# Editing a nanobody against LSm5

The target is U6 snRNA-associated Sm-like protein LSm5, from Asteraceae: MAHNPSQLLPSELIDRCIGSKIWVIMKGDKELVGTLKGFDVYVNMVLEDVTEYEITPEGRRITKLDQILLNGNNIAILVPGGSPDPE

The starting nanobody, numbered sequentially along its chain: QVQLVESGGGLVQAGGSLRLSCAASGFTDNIVVDYWYRQAPGKEREWVAAIWVSSGTPRYADSVKGRFTISRDNAKNTVYLQMNSLKPEDTAVYYCNVDVQVSGYLLKSYWGQGTQVTVSA

Folding the sequences together gives this model.
């Protein structure tokens, strides 16, 4: 049975982000912003042009990464087009 | 060092079919994802399809869904793009791209030289 076209499957929402910036909130103290290059059925992701934000007791640590593989099991929240820095 | 050799491009009439191949050689045990991109003259390179090595999961851009099929032969380290029902707007240089896991979660990306696909009206 086909799903209702007005309701997005989670994979369809993520598909629309390919080529666009996404904000990924990991389980734990890390957040990432990068361009989504691809993902699989387990929501393992490849991101490029990545900024990593680590939450430490002294504040956020920011690291630039070129390309990374995210394990889908470690993802808590996906935010299309978002960023941890509201400014 | 990974090397990518693309083949299968050419001239075809609209409605026709082509099959692109991209053979990866070198130290390739850690390929995670294979991609096809394309770039038409005067346009930015765009993603076409991807296939994940471990799960075999294919993904497609909306513009090619139902017409293109990506597949992979793991024994040959070769990815294919079967292009059916070709349209003039599919005319582009098609690029093979692979992401290789190099350390922890870090990846390194490799690109082929591209193969021209021309679809005449």
């Amino acid at each position: 049975m086909a799903h209702n076209p007005s309701q997005l499957l989670p994979s369809e929402l993520i598909d629309r982000c390919i080529g666009s910036k996404i904000w990924v909130i990991m389980k734990g103290d890390k957040e990432l912003v990068g361009t989504l290059k691809g993902f699989d059925v387990y929501v393992n992701m490849v991101l490029e042009d990545v900024t990593e934000y680590e939450i430490t007791p002294e504040g956020r640590r920011i690291t630039k990464l070129d390309q990374i593989l995210l394990n889908g099991n470690n993802i808590a929240i996906l935010v299309p087009g978002g960023s941890p820095d509201p400014e | 060092q990974v090397q990518l050799v693309e083949s299968g491009g050419g001239l075809v009439q609209a409605g026709g079919s082509l099959r692109l191949s991209c053979a990866a050689s070198g130290f390739t045990d850690n390929i995670v994802v294979d991609y096809w991109y394309r770039q038409a003259p005067g346009k930015e390179r765009e993603w076409v399809a991807a296939i994940w090595v471990s799960s075999g999961t294919p993904r497609y851009a909306d513009s090619v869904k139902g017409r293109f099929t990506i597949s992979r032969d793991n024994a040959k380290n070769t990815v294919y793009l079967q292009m059916n029902s070709l349209k003039p707007e599919d005319t582009a240089v098609y690029y093979c791209n692979v992401d290789v896991q190099v350390s922890g979660y870090l990846l390194k990306s490799y690109w082929g030289q591209g193969t021209q696909v021309t679809v005449s009206a």

Every structure and every effect on binding described here is a computed prediction, not a measurement.

## V to L at position 32, N to F at position 97

Does this pair of edits raise predicted binding? It lowers it sharply. In the starting design, V32 in CDR1 rests against target L69, and N97 in CDR3 hydrogen-bonds to target K37. The mutant has no reliable modelled pose. Phenylalanine cannot make that hydrogen bond and leucine needs more room, but either edit could be responsible.

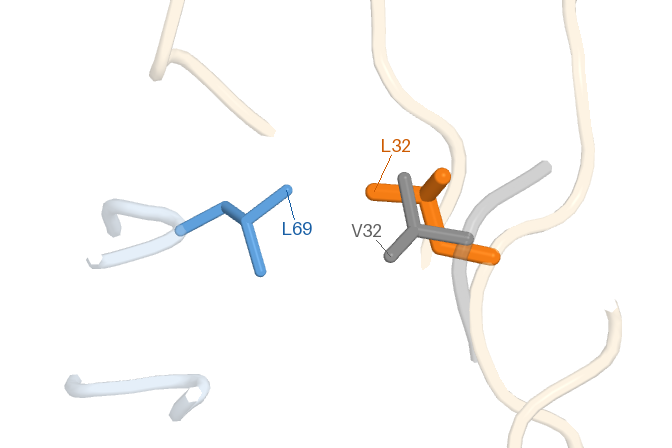
V to L at position 32 beside target L69, with the old side chain gray, the new one orange and target residues blue. In every panel, a dashed line is a polar contact in that particular model; a bond that most other predictions lack is treated as absent in the text.

## R to I at position 59

How does this edit affect the predicted favourability of binding? It falls steeply. R59 in CDR2 lies against target F39, whereas the mutant cannot be placed with confidence. A short, branched side chain probably cannot replace arginine's reach and charge.

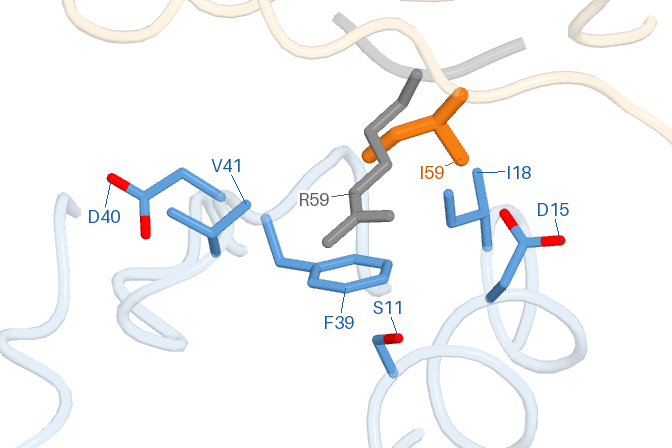
R to I at position 59, with target D15, I18 and F39 among the residues shown.

## Y to R at position 105

Could you tell me whether this edit improves predicted affinity? Yes, it does. Y105 in CDR3 hydrogen-bonds to target E52 and packs against target L65 and I68. Arginine forms a salt bridge with E52, keeps the I68 contact and preserves the backbone hydrogen bond to target L69. The charge pairing seems to outweigh both the lost L65 contact and the nearby positive charge of target K30. This mutant becomes the best design so far.

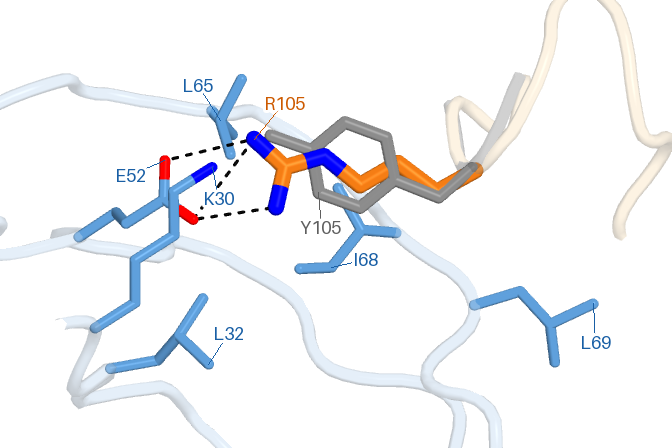
Y to R at position 105 near target K30, E52, L65, I68 and L69.

## W to F at position 52, D to S at position 99

Do these edits strengthen modelled binding? They do, and both are carried forward. Phenylalanine in CDR2 still covers target G38, F39, D40 and V46, but gives up tryptophan's contacts with target N44, M45 and L69 and its hydrogen bond to the F39 backbone. In CDR3, position 99 trades a salt bridge with target K37 for a hydrogen bond to target Q67. Binder R105 also leaves target I68, and binder S109 loses its bond to K37. With so much lost, the contacts do not readily explain the gain.

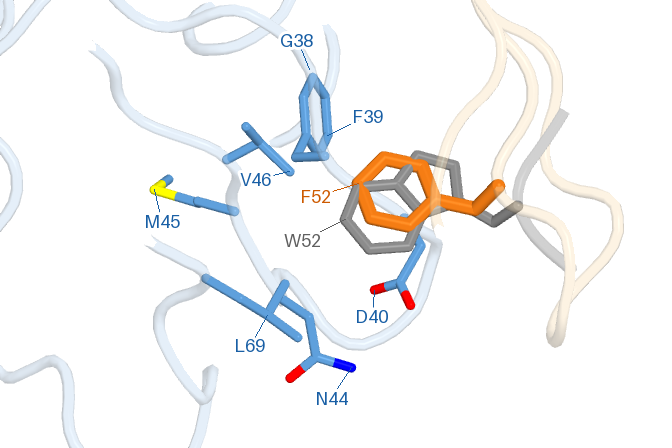
W to F at position 52 over target G38, F39, D40, N44, M45, V46 and L69.

## L to S at position 107

What happens to the computed favourability of binding? It goes down. L107 in CDR3 nestles among target V46, Q67, I68 and L69. Serine keeps the backbone bond to Q67 and adds another hydrogen bond there, but abandons the three hydrophobic residues. Binder S99 also replaces F52 against target V46. The polar contact apparently does not repay the lost packing.

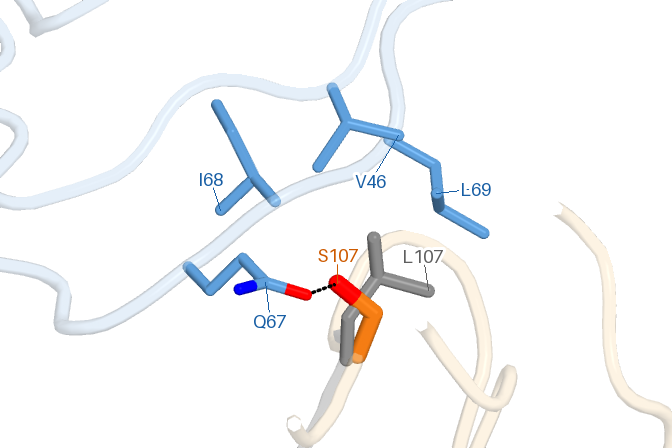
L to S at position 107 beside target V46, Q67, I68 and L69.

## F to I at position 52

Is affinity expected to improve with this edit? No, it drops far below that of the best design so far. Isoleucine touches target F39 and D40 but misses G38 and V46. Binder T57 also loses its packing on target V41, and binder R59 its bond to the F39 backbone. A flat ring may help seat the whole of CDR2.

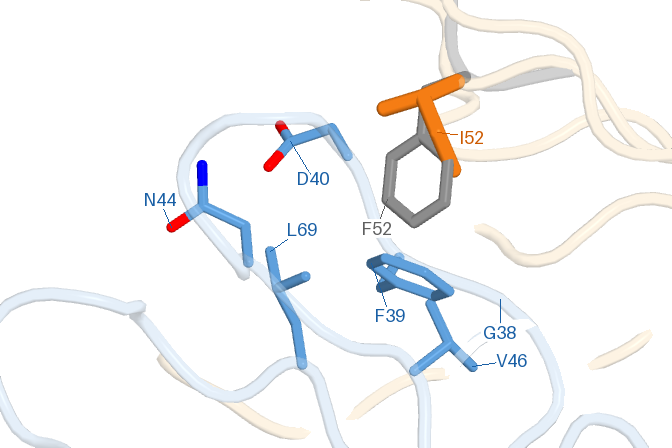
F to I at position 52, with target G38, F39, D40 and V46 among the residues shown.

## Y to R at position 35, L to Y at position 107

Does this mutant bind more strongly in the prediction? It is far weaker, with no dependable pose. Y35 in CDR1 ordinarily lies against target K37, so arginine could bring like charges together. Tyrosine could also crowd the site that binder L107 fills. The two effects cannot be separated.

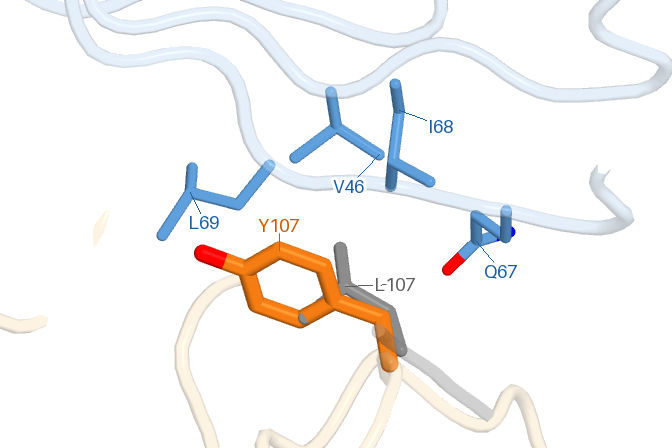
L to Y at position 107, laid onto the earlier design's pose beside target V46, Q67, I68 and L69.

## F to W at position 52

How does predicted favourability respond to this edit? It is essentially unaffected, and F52 stays. Tryptophan regains target N44, M45 and L69 and the bond to the F39 backbone, without a clear benefit. Since either ring serves, the earlier gain probably came from D to S at position 99.

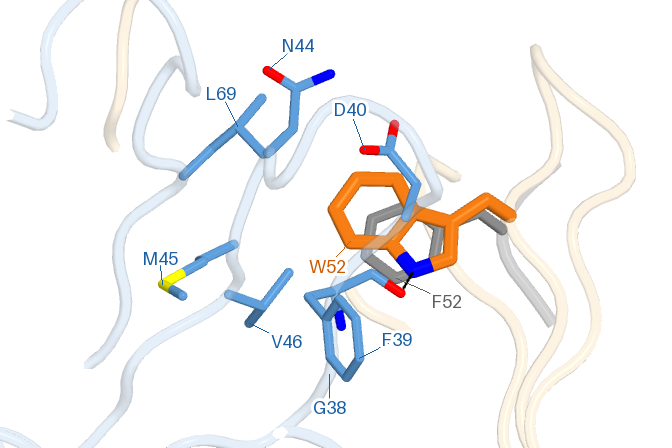
F to W at position 52 over target G38, F39, D40, N44, M45, V46 and L69.

## R to Y at position 59

Would you expect better affinity from this edit? No, predicted affinity drops heavily. In the best design so far, R59 forms a salt bridge with target D15, packs on target F39 and hydrogen-bonds to its backbone. Tyrosine keeps both F39 contacts and touches target D40, which binder T57 no longer packs against. It cannot form the salt bridge, a likely cause of the decline.

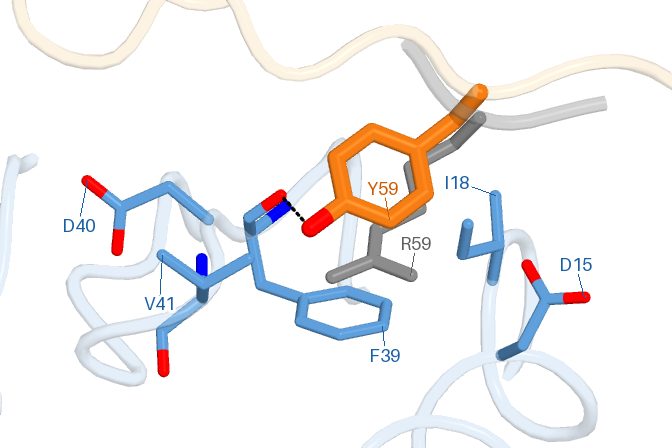
R to Y at position 59 near target D15, I18, F39, D40 and V41.

## N to S at position 97, L to F at position 107

Do these edits raise computed binding? They lower it greatly, and no trustworthy pose emerges. Serine may be too short for binder N97's bond to target K37, and phenylalanine too bulky for binder L107's place beside target V46 and L69. Neither is tested alone.

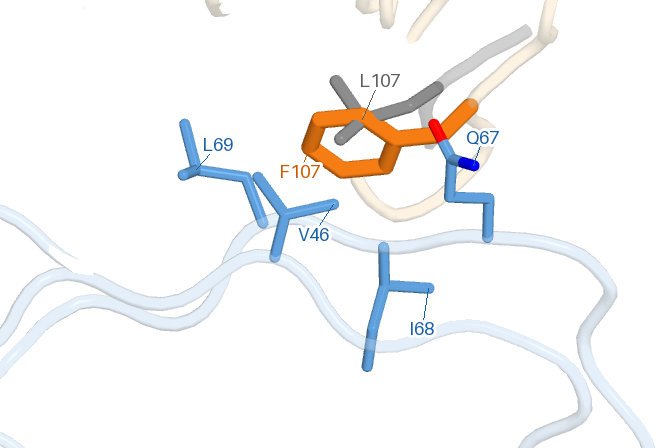
L to F at position 107, overlaid on the earlier design's pose with target V46, Q67, I68 and L69.

## R to F at position 59

Which way does modelled favourability move? It goes a long way down. Phenylalanine packs on target I18 and F39 but makes neither the D15 salt bridge nor the bond to the F39 backbone. Binder T57 again loses its packing on target D40. As with isoleucine and tyrosine, a neutral side chain seems a poor fit near these acidic residues.

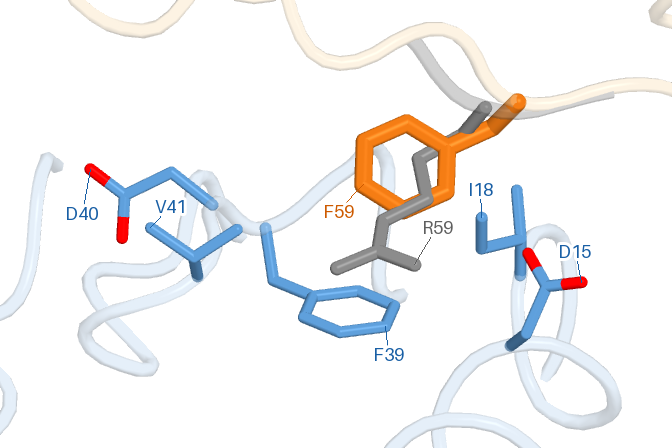
R to F at position 59 near target D15, I18, F39, D40 and V41.

## V to A at position 33, P to T at position 58

Can you say whether this pair improves affinity? Yes, predicted affinity improves, and the mutant becomes the best design so far. V33 in CDR1 only grazes target V46, and neither A33 nor CDR2 position 58, before or after, holds a steady contact. In the binder's framework, however, Y37 gains a hydrogen bond to target K37, and K65 takes over from R59 as the salt-bridge partner of target D15. The benefit is probably indirect, perhaps through loop positioning, and cannot be assigned to one edit.

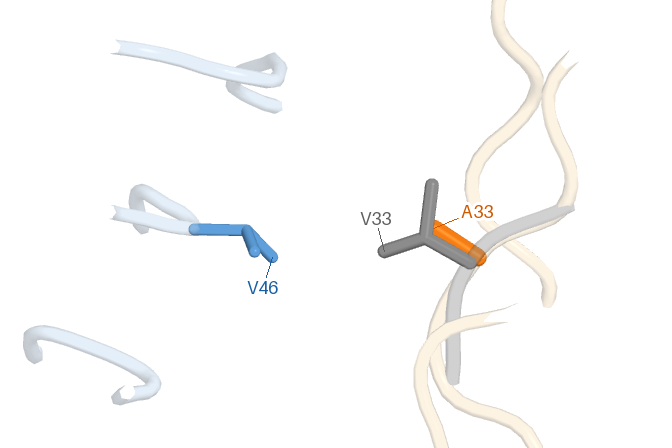
V to A at position 33 beside target V46.

## F to T at position 52, L to F at position 107

Is binding predicted to rise with these edits? No, it falls sharply, and the pose is uncertain. Threonine removes the ring that covers target G38, F39, D40 and V46, while phenylalanine enlarges the neighbouring contact on target V46 and L69. Either could unsettle the interface.

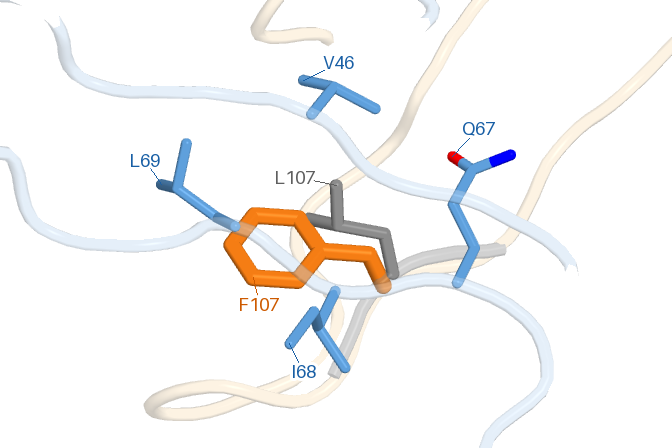
L to F at position 107, placed on the earlier design's pose among target V46, Q67, I68 and L69.

## F to L at position 52

What does this edit do to predicted favourability? It reduces it. Leucine keeps target G38, F39 and D40 but misses V46. Binder R59 regains its salt bridge to target D15 but loses its bond to the F39 backbone. Binder Y37's bond to target K37 and binder T57's packing on target V41 also disappear. Hydrophobicity alone seems insufficient without the breadth of a ring.

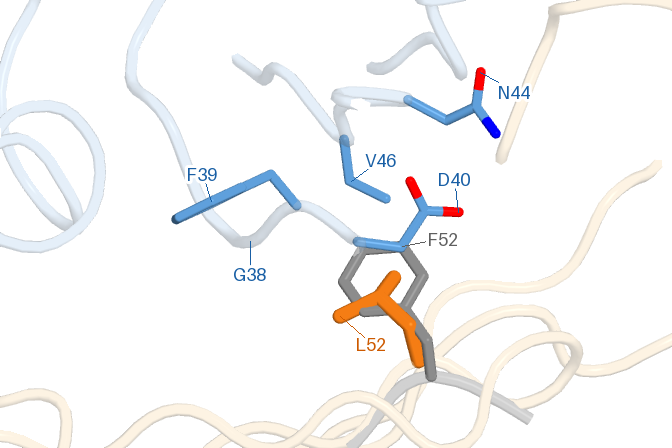
F to L at position 52 over target G38, F39, D40, N44 and V46.

## Y to F at position 35

Could this edit improve affinity? Computed affinity holds about steady, so Y35 stays. Phenylalanine still lies against target K37 and adds target V46, while binder Y37 loses its hydrogen bond to K37. The ring appears to matter more than the hydroxyl at position 35.

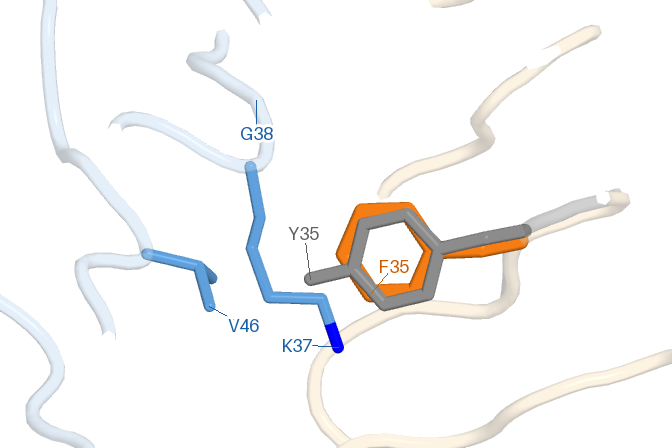
Y to F at position 35 beside target K37, G38 and V46.

## F to V at position 52, T to M at position 57

Does this pair raise modelled binding? It lowers it severely. Valine only brushes target F39 and D40. Methionine in CDR2 keeps threonine's packing on target D40 and V41 but not its hydrogen bond to the V41 backbone. Binder R59 shifts toward target D15, losing its bond to the F39 backbone, while binder V32 leaves target L69 and binder Y37 loses its bond to target K37. This fits a need for a ring at position 52, though methionine may contribute.

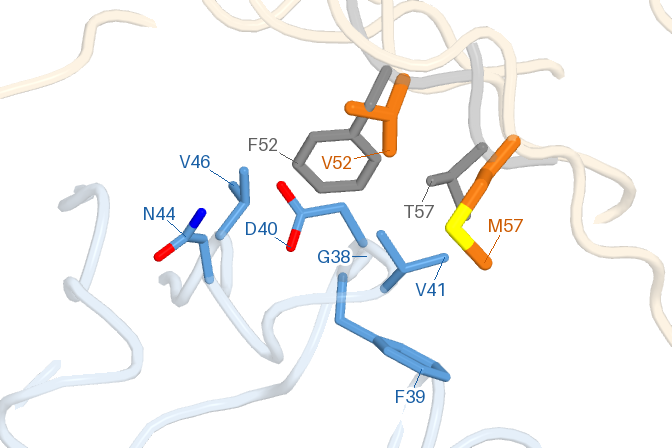
F to V at position 52 and T to M at position 57, with target G38, F39, D40, V41, N44 and V46.

## S to T at position 55, S to V at position 99

How is the expected favourability of binding affected? It goes down. Threonine in CDR2 packs on target D40, V41 and Y42, which serine only skims. Valine touches target Q67 but cannot keep serine's hydrogen bond. Binder S109 now bonds to Q67, binder Y35 bonds to the backbone of target K37, and binder Y37 packs on K37. These gains leave the decline hard to explain, though losing S99's hydroxyl may matter.

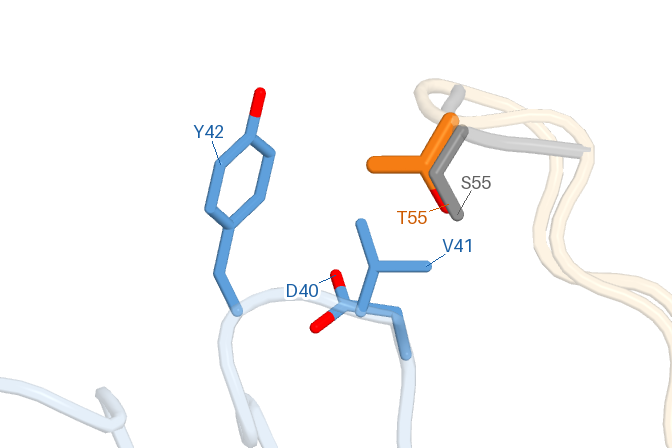
S to T at position 55 beside target D40, V41 and Y42.

## The final design

Which design comes out best? It carries V to A at position 33, W to F at position 52, P to T at position 58, D to S at position 99 and Y to R at position 105. It is predicted to bind far better than the starting nanobody, with a confidently modelled interface.

Its sequence is: QVQLVESGGGLVQAGGSLRLSCAASGFTDNIVADYWYRQAPGKEREWVAAIFVSSGTTRYADSVKGRFTISRDNAKNTVYLQMNSLKPEDTAVYYCNVSVQVSGRLLKSYWGQGTQVTVSA

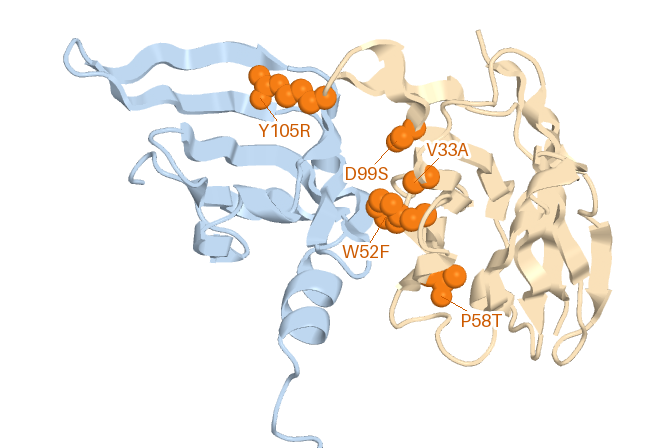
The final complex, with the target pale blue, the binder pale orange and side chains that differ from the start as orange spheres.

## What the target wants from a binder

What do the predictions favor? In CDR2, they favor an aromatic ring, F or W, at position 52 over target G38, F39, D40 and V46. They also favor arginine at position 59 against target F39, with a positive charge from binder R59 or K65 meeting target D15.

In CDR3, they favor leucine at position 107 on target V46, I68 and L69, arginine at position 105 opposite target E52, and probably serine at position 99 beside target Q67. Backbone bonds from binder positions 105 and 107 to target L69 and Q67 persist from the starting design to the final one. Target K37 is met by a ring at binder position 35 and hydrogen bonds from binder Y37 and N97, without needing a salt bridge.

The predictions argue against aliphatic residues at position 52, neutral replacements for R59 and serine at position 107. Rings at position 107 and replacements for N97 also fare badly, though only paired edits test them. Extra contacts alone do not reliably improve predicted binding.